Scientist: An arginine sits on a loop of our target, a FeoA family protein from Burkholderiales, just past a hydrophobic strand.

The target is: MRSRAGIPPHAHPPILPICSMLLSELPTGALAHVAQLQTRSADLDEAALQRLAELGFLPGEPVQVVQRGPGGREPLAVMVGDALFALRLAEAVCIEVALDGAAKLAEGQA

The starting minibinder is: DNLIKRFILQNKEVLKDVFSEEIKKLKKEGLKGEELKEELIKEYEDFFSIFSKEIREFIVDEILKD

The two are predicted to dock like this:
Amino acid sequence: MRSRAGIPPHAHPPILPICSMLLSELPTGALAHVAQLQTRSADLDEAALQRLAELGFLPGEPVQVVQRGPGGREPLAVMVGDALFALRLAEAVCIEVALDGAAKLAEGQA
Amino acid sequence: DNLIKRFILQNKEVLKDVFSEEIKKLKKEGLKGEELKEELIKEYEDFFSIFSKEIREFIVDEILKD
């Protein structure tokens, strides 16, 4: 919904969090970018998130799940930048991503 | 090659953790050596599909080493 007047300051354009999803939910082969890291697993602490950031899982970095383990679960083979990593689901749920197609849709509004 | 070596060095602990239950299961079933390696790679065939046969075996050898 677009509005010119009367909108609360923190009301945002109708860009839904759905264009932002968890890396654990990203379809194999889909191109995305890292949006943020957040603790979403009791098994991961902030030191683990810091390691993910040090590996290159930083806002704006290109990311792709290139393969998965049995049943489409773990491990996830993930490209971030030019590097390949194996992640557990517990790690993947902590990595929020934005689909590149969603960004192109927003850009191509004519 | 450098990507593969970095993958192993940086991901060994994650892979050991993820594979640990399956490895325990296969050992309990009596599998060891090459049979264990073959069955682990088969169970995770999709994941391993991004690697050549030689690299898959090298990854599994590194994981089982410790």

How do they meet?

Colleague: That arginine, R88, forms a salt bridge with binder D17. The binder's first helix lies along target residues L84 to R88, while its second reaches target Q67, R68, P70 and P75. All structures and binding effects here are computed, not measured.

Scientist: What does D17E+F51I do to the binder? D17 rests against R88, and F51 against target L84.

Colleague: Computed binding goes down. E17 keeps the salt bridge without the packing, and I51 has no lasting target contact. Either loss could be responsible.

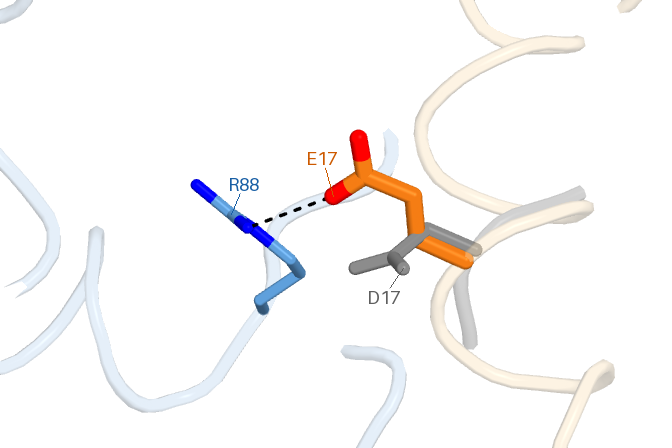
D17E beside target R88, with the old side chain gray, the new one orange and the target blue. Dashes in these pictures mark polar contacts in a single prediction; only those that persist from model to model count as bonds in the text.

Scientist: And F7M+V14E+L15A+D46H? On the target, F7 touches L84 and F85, V14 spans A86 to R88, L15 meets P75 and A86, and D46 grazes Q67 and R68.

Colleague: The predicted effect is strongly negative. The mutant cannot be placed reliably, perhaps because so much hydrophobic surface changes at once.

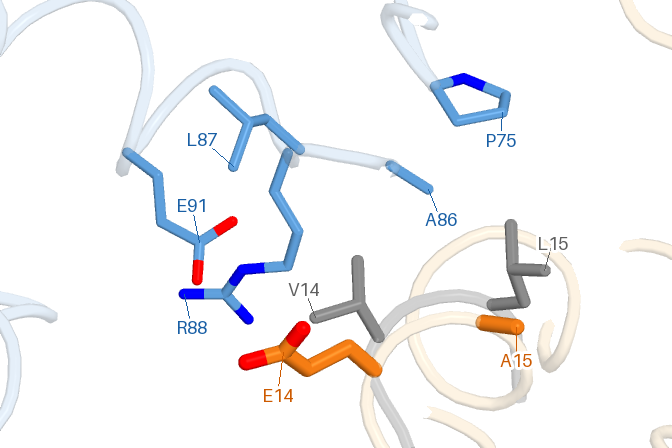
V14E and L15A overlaid on the parent's pose, with target P75, A86, L87, R88 and E91.

Scientist: What about E13D+V18T+F19M+E43A? V18 contacts target E74, P75 and R88, F19 meets P75, E43 brushes P70, and E13 has no regular partner.

Colleague: It outperforms the start in silico and becomes the parent. Contacts stay essentially the same, so they don't explain the gain. Threonine may suit the charged surroundings while keeping valine's shape, but its contribution isn't isolated.

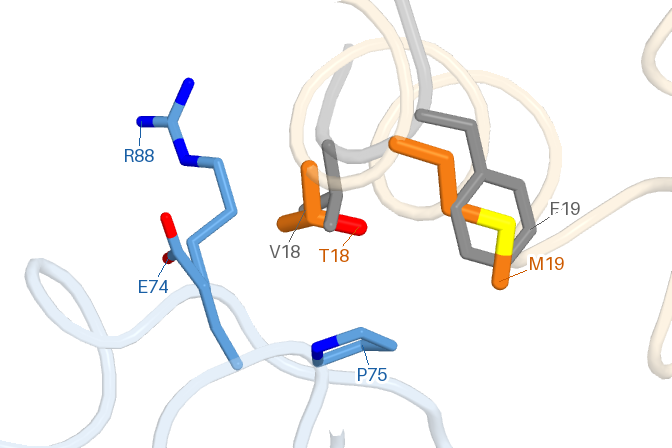
V18T and F19M with target E74, P75 and R88.

Scientist: Take F7W+N11D. F7 lies on target L84 and F85, while N11 touches F85 and A86 and hydrogen-bonds to the A86 backbone.

Colleague: The predicted effect is neutral, so the parent stays. W7 contacts target A83 and L84, and D11 preserves the asparagine's interactions, suggesting this pair covers the strand comparably.

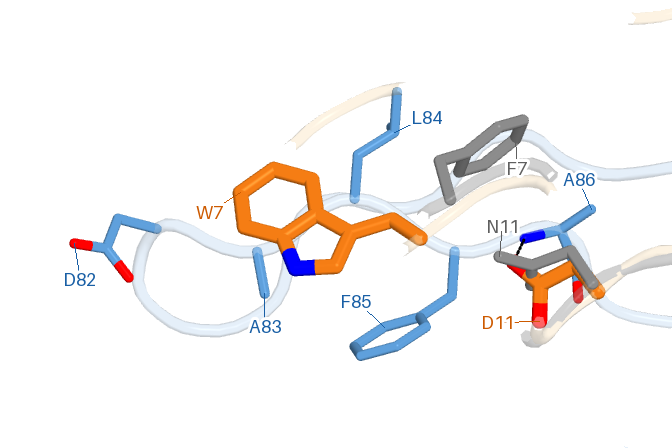
F7W and N11D with target D82 through A86.

Scientist: How does L15Y fare? The leucine sits against target P75 and A86.

Colleague: It is predicted to impair binding. Y15 keeps A86 but loses P75, so the larger, more polar ring probably fits poorly between these small nonpolar residues.

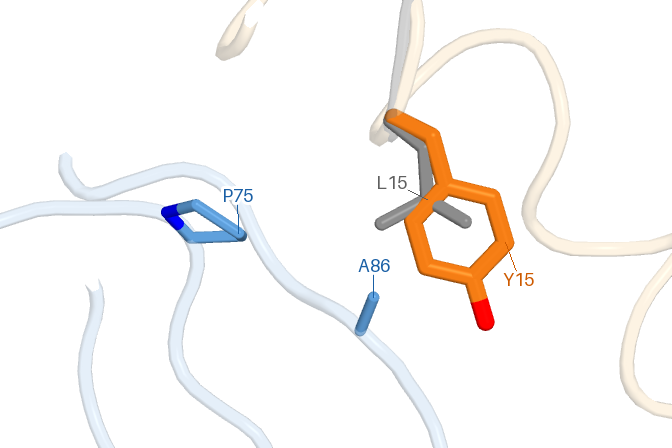
L15Y with target P75 and A86.

Scientist: Then L3F+V60A, in the first and third helices? Neither original residue consistently reaches the target.

Colleague: Computed binding goes up, and both mutations carry forward. Neither new residue makes a steady target contact in this model, leaving the gain unexplained.

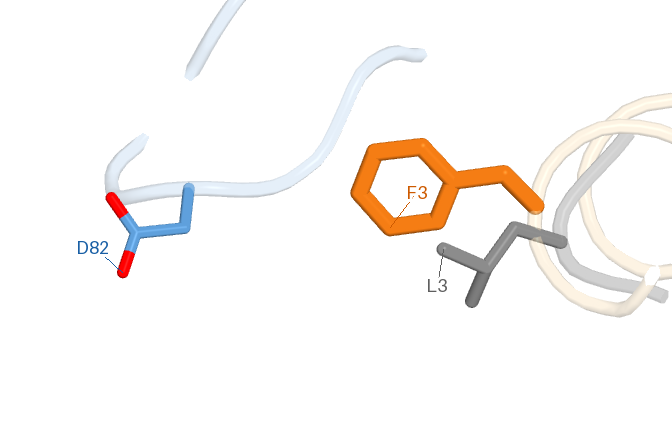
L3F with target D82.

Scientist: What of Q10F+T18L+Y44F+A60V? Q10 skims target F85, T18 meets E74, P75 and R88, Y44 lies against P70 and P75, and A60 is off the interface.

Colleague: This mutant is inferior by the score. F10 settles against F85, binder F3 gains target L84, and L18 and F44 keep their predecessors' partners. However, binder V14 loses target L87 and binder M19 loses P75, which may outweigh the additions.

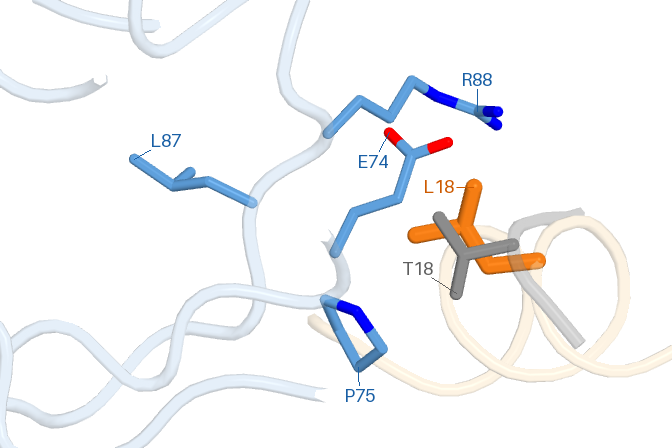
T18L with target E74, P75, L87 and R88.

Scientist: And V14F+A43T? V14 nestles against target A86, L87 and R88, while A43 just reaches P70.

Colleague: Computed binding drops sharply, with no dependable arrangement of the complex. Phenylalanine may be too bulky for valine's place against the strand, though A43T could contribute.

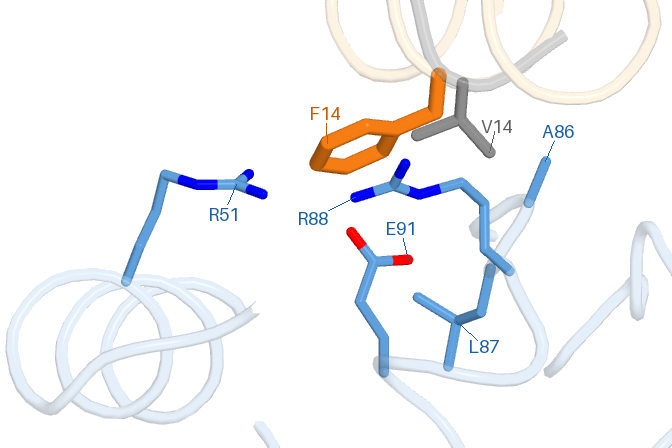
V14F with target R51, A86, L87, R88 and E91.

Scientist: What happens with Q10Y+F47V? Q10 grazes target F85. F47 contacts target P75 and A77 and shares a backbone hydrogen bond with R68.

Colleague: It roughly ties the parent in silico and isn't kept. V47 rests against R68 but gives up the earlier interactions, and binder M19 loses P75. Closer contact of Y10 with F85, and of binder I50 with target V66, may compensate.

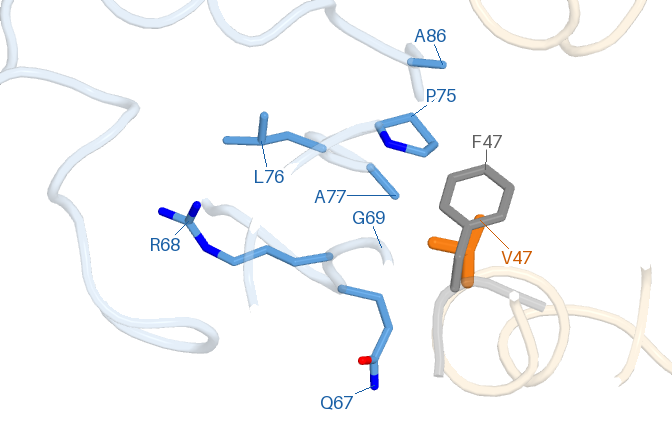
F47V with target Q67, R68, G69, P75, L76, A77 and A86.

Scientist: How about F7Y, at the ring covering target L84 and F85?

Colleague: The predicted effect is negative. Y7 has the same partners, so contacts don't account for it. Possibly the added hydroxyl is costly to bury beside nonpolar side chains.

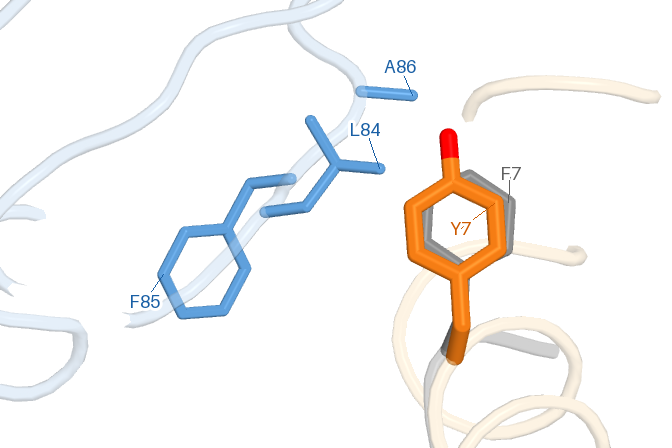
F7Y with target L84, F85 and A86.

Scientist: And D1S? That terminal aspartate has no stable contact with the target.

Colleague: It is superior by the score and becomes the parent. S1 doesn't engage the target either, so the interface offers no explanation.

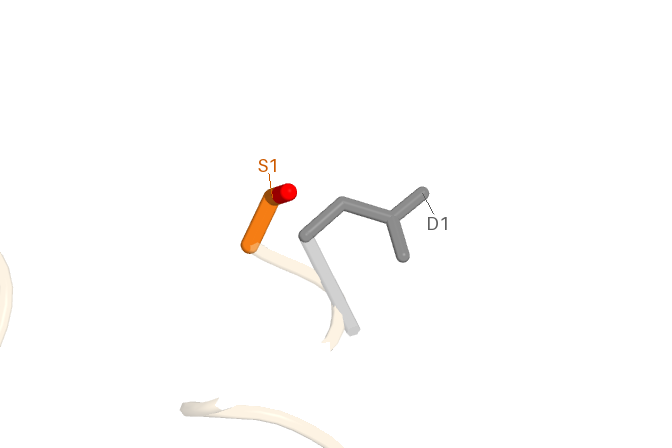
D1S, with no target residue near enough to draw.

Scientist: Consider L15F+T18I+Y44M+S49Q. L15, T18 and Y44 all touch target P75, among other partners, and S49 brushes Q67.

Colleague: It underperforms badly in silico, and its position on the target is uncertain. Reshaping so much around P75 may spoil the fit, but no single mutation can be blamed.

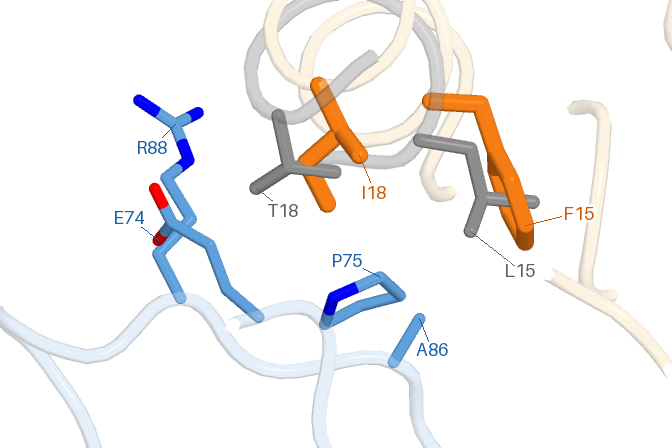
L15F and T18I with target E74, P75, A86 and R88.

Scientist: What does T18N do alone? The threonine contacts target E74, P75 and R88.

Colleague: It is predicted to impair binding severely. The binder shifts, N18 retains only E74 and P75, binder D17 loses its R88 salt bridge, and binder M19 leaves P75. Asparagine lacks the compact, partly nonpolar branch shared by threonine and valine, which may help seat the helix.

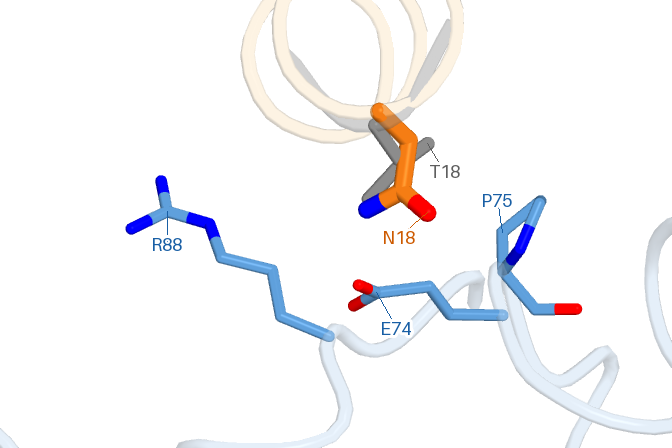
T18N with target E74, P75 and R88.

Scientist: And D46G+D61E? D46 lightly touches target Q67 and R68, while D61 has no steady partner there.

Colleague: Computed binding is about unchanged, and the parent stands. G46 remains peripheral and E61 uninvolved. Binder F47 gains target A86, apparently to little effect.

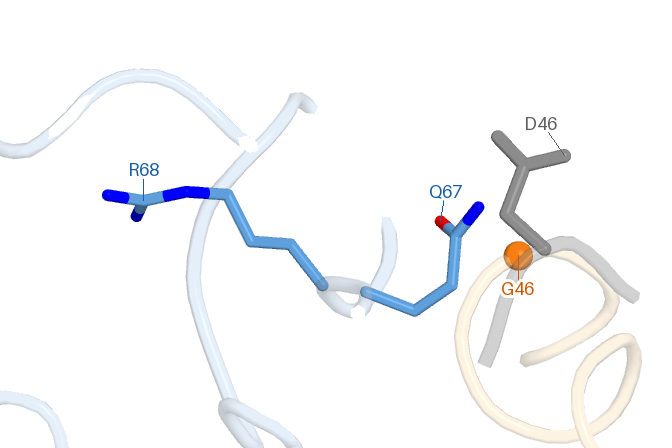
D46G with target Q67 and R68.

Scientist: What about D46G alone, at that same glancing contact?

Colleague: Again the predicted effect is neutral. G46 still skims Q67 and R68, and binder F47 again reaches A86, suggesting D61E wasn't masking anything.

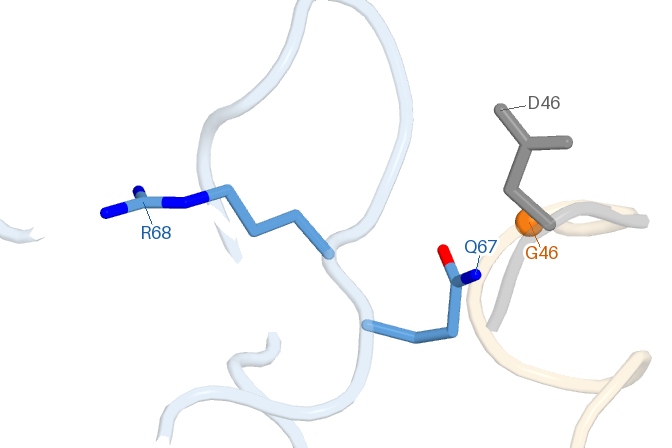
D46G beside target Q67 and R68.

Scientist: And E34K+D46G? E34 lies outside the interface, and D46 at its edge by target Q67 and R68.

Colleague: It is about level by the score, so the parent remains. K34 finds no target partner and G46 stays marginal, which probably explains why the charge changes matter little.

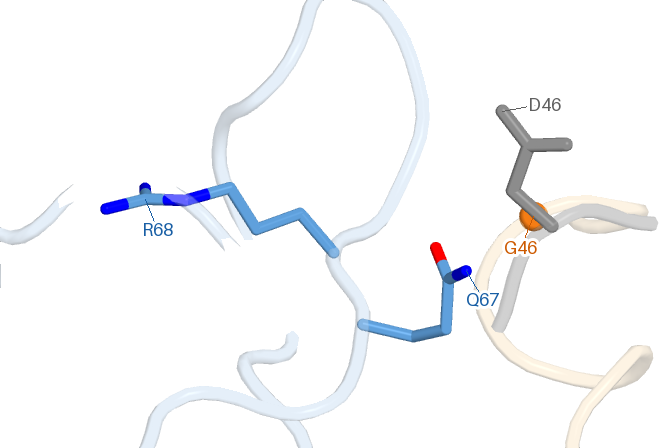
D46G near target Q67 and R68.

Scientist: Which design comes out best overall?

Colleague: The one carrying D1S+L3F+E13D+V18T+F19M+E43A+V60A. It far outperforms the start in silico, with a confidently predicted interface in which binder F3 also touches target L84.

Its sequence is: SNFIKRFILQNKDVLKDTMSEEIKKLKKEGLKGEELKEELIKAYEDFFSIFSKEIREFIADEILKD

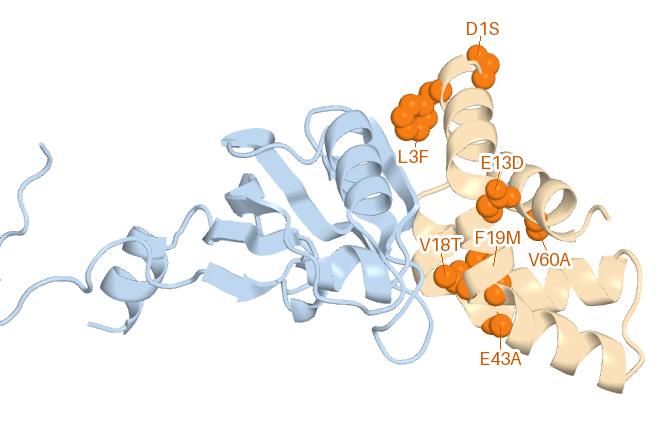
The final complex, with the target pale blue, the binder pale orange and side chains that differ from the start as orange spheres.

Scientist: So what does this target want from a binder?

Colleague: The predictions favor nonpolar rings over target L84 and F85, supplied by binder F7, with F3 and F51 also on L84. Binder N11 provides a short polar side chain that bonds to the target's A86 backbone, modest aliphatic V14 and L15 fit alongside, and acidic D17 pairs with target R88. Binder position 18 seems to prefer a small branched residue, threonine or valine. Binder M19, Y44 and F47 offer hydrophobic surface to target P75, although position 47 tolerates valine when paired with Q10Y.

The predictions argue against tyrosine at binder positions 7 or 15 and asparagine at 18. Bulk or charge at 14 also looks risky, though that evidence comes only from combined mutations. Some predicted gains arise without any new target contact, so the favored approach is to preserve this closely fitted core while varying the residues around it.